User: The target is the archaeal DNA/RNA-binding protein Alba: MSEASEAVVLIGRKPTMNYVLATTMPLSEGKTVVLKARGRAISKAVDVAQVVTRRFVQDAEIQSVSIGTEEGRVGQDGRPRSVSTIEIRIAPKKSSAKKK

The starting antibody Fv is: VH: QVQLVQSGAEVKKPGASVKVSCKASGYTFTIYYMHWVRQAPGQGLEWMGRILPLIGLVKYAPRLQDRVTMTRDTSTSTVYMELSSLRSEDTAVYYCARAADFYDPSDYSIAYWGQGTTVTVSS VL: DVVMTQSPLSLPVTLGQPASISCKSSQSIPEFLGYTLLNWFQQRPGQSPRRLIYKASDRSSGVPDRFSGSGSGTDFTLKISRVEAEDVGVYYCMQDLHFPFTFGQGTRLEIK

Where do they meet?

Advisor: On a largely helical Alba surface, where hydrophobic M17, L21, M25 and F56 lie alongside charged D47, R54, R55 and D59. All structures and binding outcomes here are computed, not measured. HC and LC mark the antibody's heavy and light chains, each numbered sequentially.

User: Which way does HC F102W + LC L33Y shift affinity?

Advisor: Sharply downward, by prediction. HC F102 in CDR-H3 rests on Alba M17 and L21, and LC L33 in CDR-L1 on Alba D47 and Q50. The larger rings may not fit, but the mutant has no reliable pose to show either replacement's role.

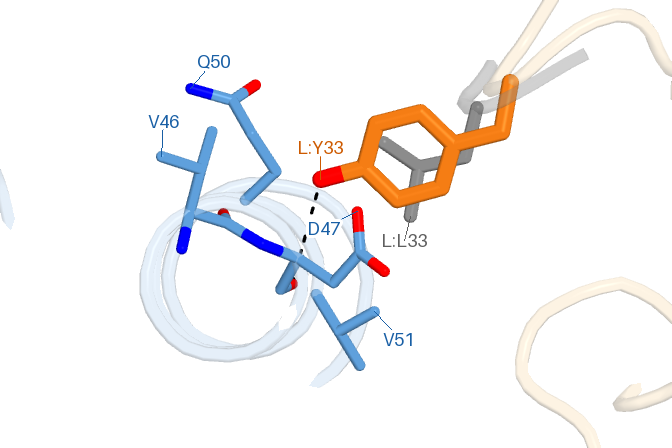
LC L33Y near Alba V46, D47, Q50 and V51, with the old side chain gray, the new one orange and target residues blue. Dashes in these pictures mark polar contacts in a single prediction; only those that persist from model to model count as bonds in the text.

User: Does HC Y103D make the association less stable?

Advisor: No, the modelled association becomes more stable, and the replacement is kept. This CDR-H3 tyrosine only grazes Alba P15, M17 and N18, and aspartate makes no lasting contact. HC F102 also loses Alba L21, and HC P105 loses Alba M17, so the contacts don't explain the gain.

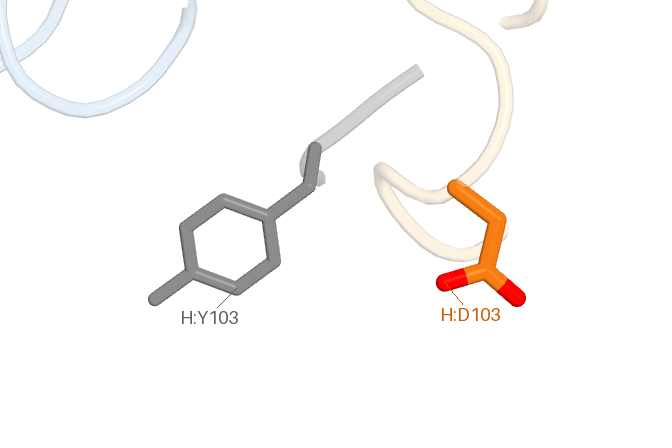
HC Y103D, with the old binder laid onto the new pose and no Alba residue close enough to draw.

User: Is the LC L97Y mutant a better binder than the best design so far?

Advisor: No, they're predicted to be on par, so it is set aside. Either side chain at this CDR-L3 position merely brushes Alba R54 and R55. Elsewhere, HC K59 gains a salt bridge to Alba D59, while HC L57 leaves Alba V57.

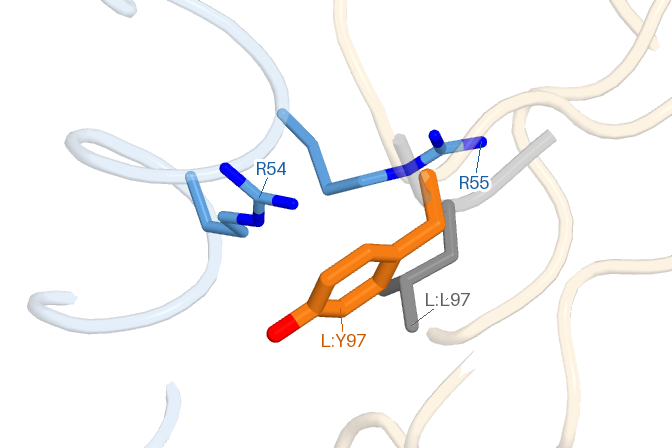
LC L97Y beside Alba R54 and R55.

User: How does HC I31M + LC L33R alter the interaction?

Advisor: The computed interaction is greatly diminished. Methionine in CDR-H1 still meets Alba L21, and arginine trades packing on Alba Q50 for a salt bridge to D47. However, LC F32 loses Alba Q50 and V51, and HC L57 loses Alba V57. The lost packing may outweigh the new charge pair.

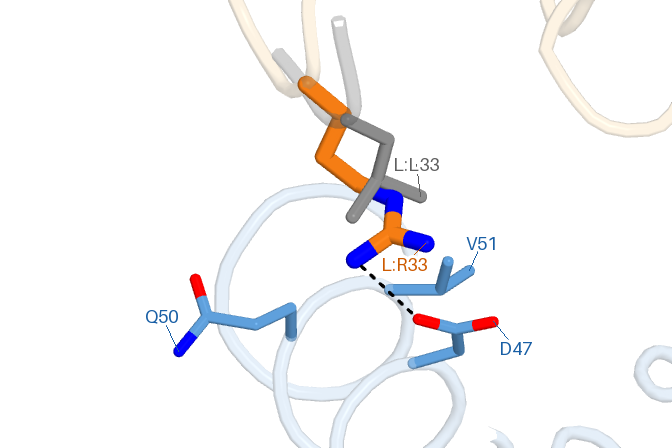
LC L33R with Alba D47, Q50 and V51.

User: Would LC L37K hurt the antibody's grip?

Advisor: Yes, it is expected to weaken binding severely. LC L37 in CDR-L1 lies against Alba R55. Lysine would put a positive charge beside that arginine, though repulsion is only an inference because no dependable pose emerges.

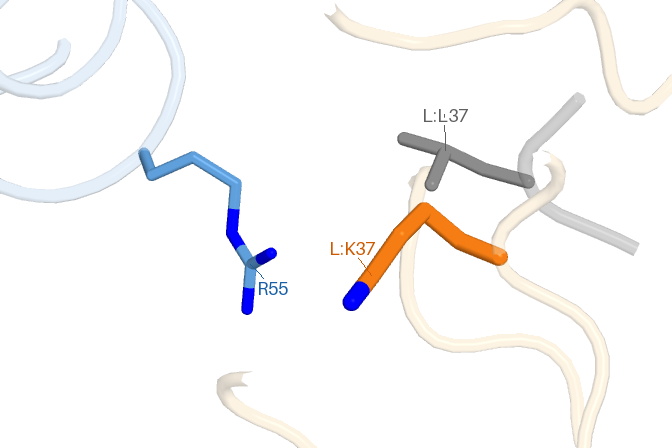
LC L37K beside Alba R55.

User: True or false: HC I31L + HC Y33K changes binding very little.

Advisor: False; predicted binding deteriorates badly. In CDR-H1, leucine only skims Alba L21, where isoleucine packs. Lysine still touches Alba F56 but hydrogen-bonds to the backbone of R55 instead of F56. Other contacts rearrange, with losses at Alba S28 and V57. Losing the aromatic ring may matter, but neither replacement is tested alone.

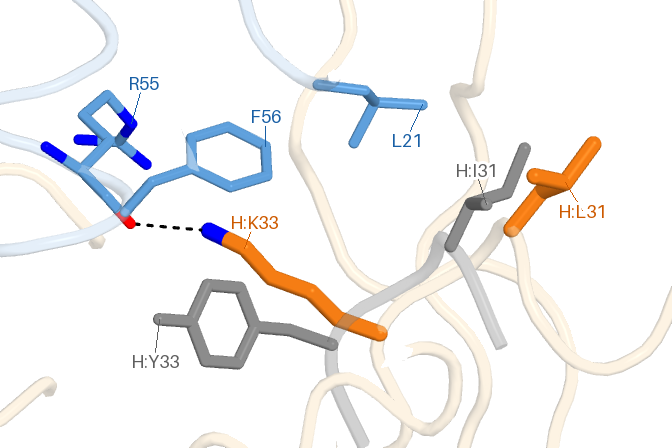
HC I31L + HC Y33K with Alba L21, R55 and F56.

User: In which direction does HC L54I move affinity?

Advisor: Downward; predicted affinity drops. Leucine in CDR-H2 sits against Alba M25, which isoleucine hardly reaches. Both are hydrophobic, so branching nearer the backbone probably spoils the fit.

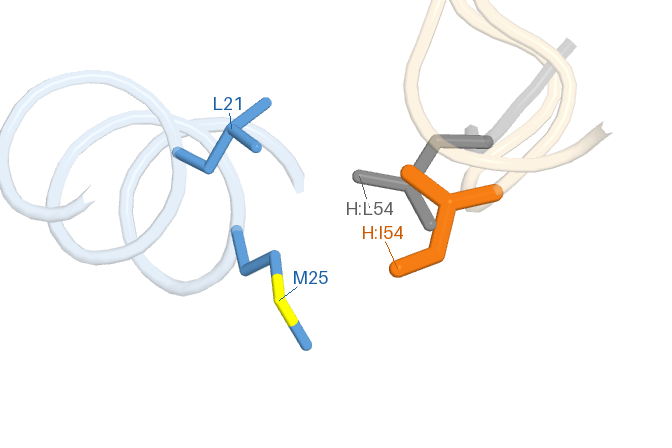
HC L54I near Alba L21 and M25.

User: Does HC I55V + LC L97Y destabilize the complex?

Advisor: No, it is predicted to be more stable, and both replacements join HC Y103D. Isoleucine in CDR-H2 touches Alba S28 at this stage, whereas the smaller valine meets both M25 and S28. LC Y97 now packs against Alba R54 and makes a backbone hydrogen bond with it. Since LC L97Y alone is neutral, the gain seems to need the valine, by itself or in partnership.

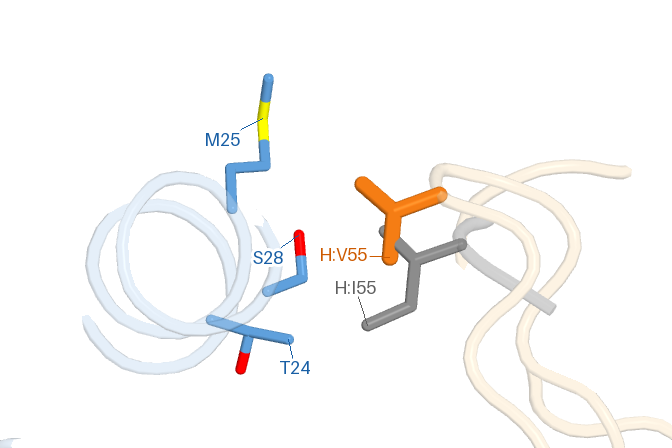
HC I55V with Alba T24, M25 and S28.

User: Does HC A99P + HC Y108L bind better than the best design so far?

Advisor: No, they're modelled as about equal, and the pair is not kept. In CDR-H3, neither alanine nor proline holds a target contact. Leucine retains the tyrosine's packing on Alba M17, R55 and F56 but loses V51. HC F102 and HC P105 regain Alba L21 and M17 respectively, perhaps compensating.

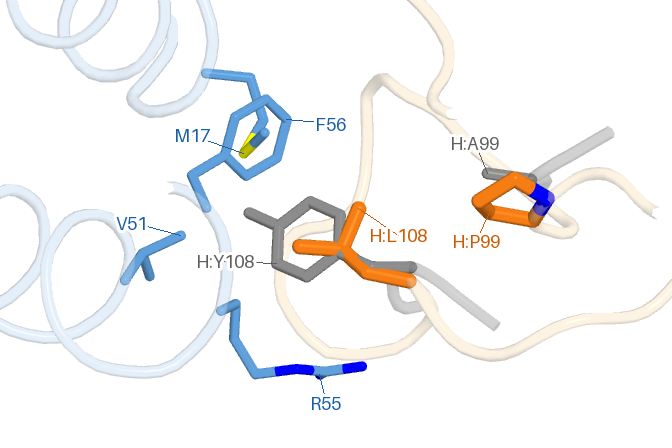
HC A99P + HC Y108L with Alba M17, V51, R55 and F56.

User: State how HC S106V + HC Y108L alters the interaction.

Advisor: The predicted interaction is enhanced, and both are carried forward. Valine in CDR-H3 lightly touches Alba R55, where serine has no stable contact. Leucine keeps Alba M17 and R55 while giving up V51 and F56, and HC P105 gains Alba T16 and M17. The loop may sit better, though valine's own share is not isolated.

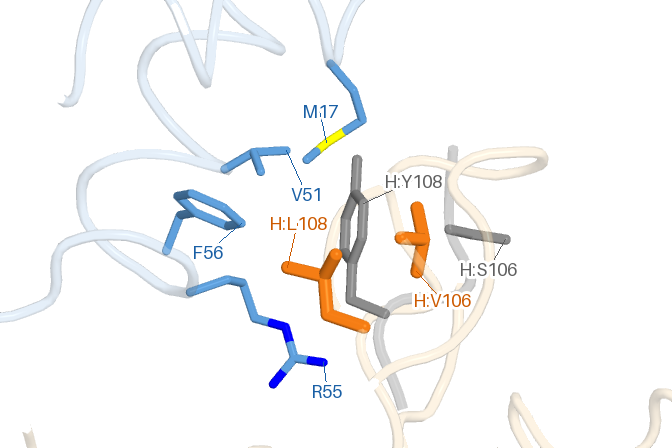
HC S106V + HC Y108L with Alba M17, V51, R55 and F56.

User: Would HC A111G loosen the hold on Alba?

Advisor: Yes, it is expected to weaken binding. Neither residue at this CDR-H3 position steadily contacts Alba, and the loop actually gains packing elsewhere, so contacts don't account for the drop. Glycine may make the loop too flexible.

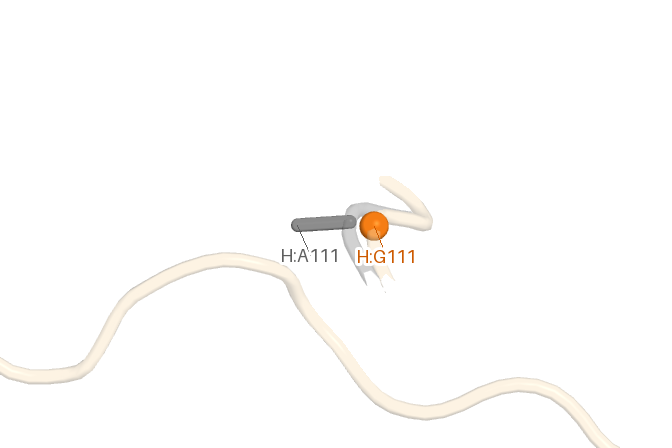
HC A111G, with no Alba residue near enough to draw.

User: True or false: HC Y33Q + LC D96K leaves binding much the same.

Advisor: False; computed binding deteriorates. Glutamine still touches Alba F56 but lacks the tyrosine's hydrogen bond to its backbone. In CDR-L3, lysine keeps the backbone hydrogen bond to Alba R55 but turns a salt bridge into a pairing of like charges. The bridge from HC K59 to Alba D59 also goes. Either replacement could be responsible.

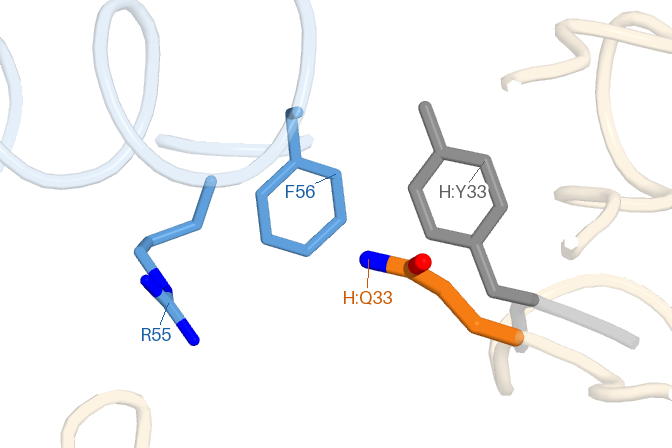
HC Y33Q beside Alba R55 and F56.

User: Predict how HC L54I + LC L33K shifts affinity.

Advisor: Downward; modelled affinity falls. Isoleucine again slips off Alba M25. LC L33 now only grazes the target, and lysine adds a salt bridge to Alba D47, while CDR-H3 loses some packing on Alba T16 and M17. HC L54I is unfavorable alone, and the bridge apparently fails to rescue it.

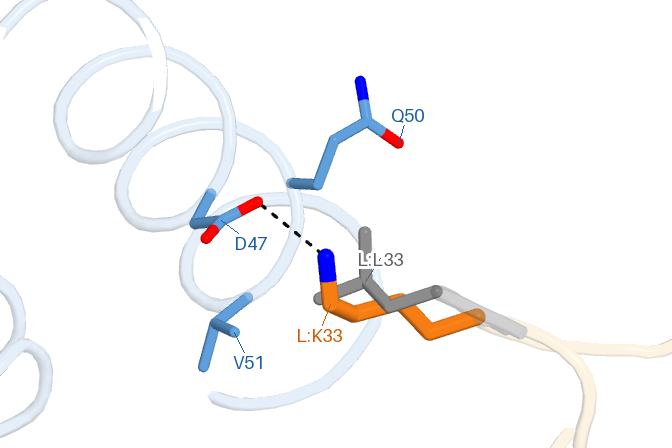
LC L33K with Alba D47, Q50 and V51.

User: Is the association less stable with HC D103Y + LC Y97S?

Advisor: Yes, it is predicted to be less stable. The restored HC tyrosine rests on Alba P15, where aspartate makes no contact, but serine forfeits the hydrogen bond from LC Y97 to Alba R54. Undoing an earlier gain and losing that bond could both contribute.

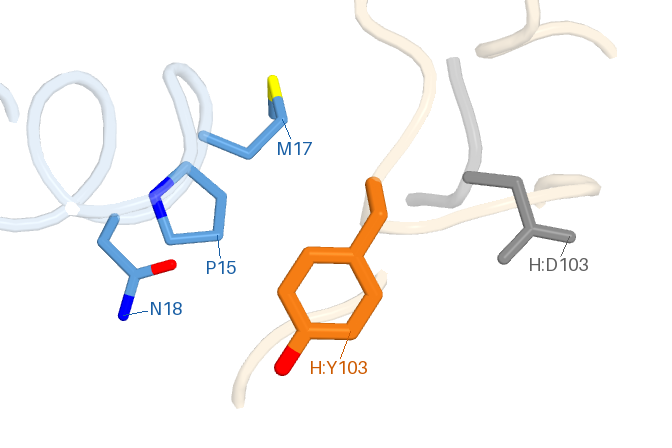
HC D103Y near Alba P15, M17 and N18.

User: Is HC L52Q + HC F102Y a better binder than the best design so far?

Advisor: No, it's predicted to be far poorer. Glutamine in CDR-H2 still meets Alba F56, but brings a polar amide to a hydrophobic contact. Tyrosine keeps Alba M17, adds packing on N18 and L21, and hydrogen-bonds to N18. Meanwhile, HC K59 loses its bridge to Alba D59 and LC D96 its backbone bond to Alba R55. These costs may exceed the gains, though the replacements cannot be separated.

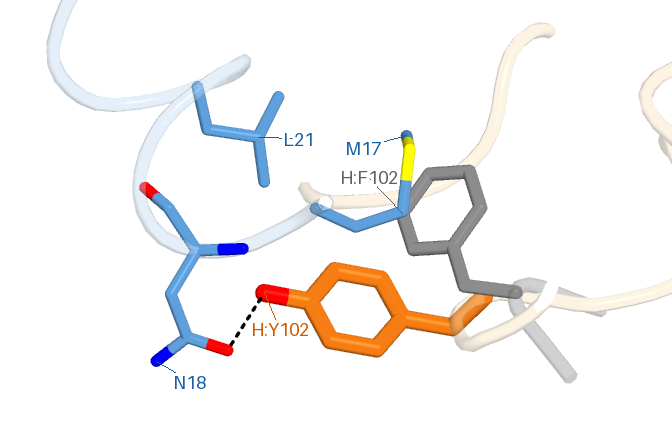
HC F102Y with Alba M17, N18 and L21.

User: Which design comes out best overall?

Advisor: The one carrying HC I55V + HC Y103D + HC S106V + HC Y108L + LC L97Y, which has a confidently modelled interface and is predicted to bind far better than the start.

Its sequence is: VH: QVQLVQSGAEVKKPGASVKVSCKASGYTFTIYYMHWVRQAPGQGLEWMGRILPLVGLVKYAPRLQDRVTMTRDTSTSTVYMELSSLRSEDTAVYYCARAADFDDPVDLSIAYWGQGTTVTVSS VL: DVVMTQSPLSLPVTLGQPASISCKSSQSIPEFLGYTLLNWFQQRPGQSPRRLIYKASDRSSGVPDRFSGSGSGTDFTLKISRVEAEDVGVYYCMQDYHFPFTFGQGTRLEIK

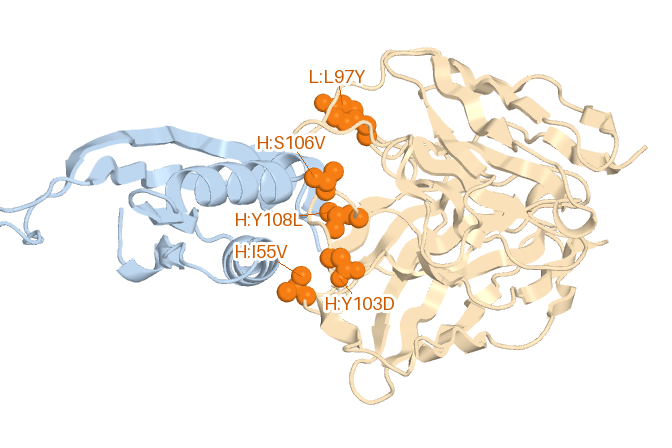
The final complex, with Alba pale blue, the antibody pale orange and side chains that differ from the start as orange spheres.

User: What does this target want from a binder?

Advisor: The predictions favor surrounding Alba R55 with an acid at LC 96, hydrophobic side chains at LC 32, LC 37 and HC 108, and a hydrogen bond from HC R50 to its backbone. They favor tyrosine at HC 33 and leucine at HC 52 against Alba F56, leucine at HC 54 and valine at HC 55 against Alba M25, and nonpolar HC F102 and HC P105 over Alba M17. LC Y97 and HC K59 supply polar partners for Alba R54 and D59. At the fringe, aspartate is preferred to tyrosine at HC 103, and valine suits HC 106 alongside HC L108.

They disfavor lysine near Alba R55, isoleucine at HC 54 and glycine at HC 111. On the evidence of paired replacements only, they also discourage enlarging HC F102, making HC L52 polar, or putting a positive charge at LC 33, even though it reaches Alba D47.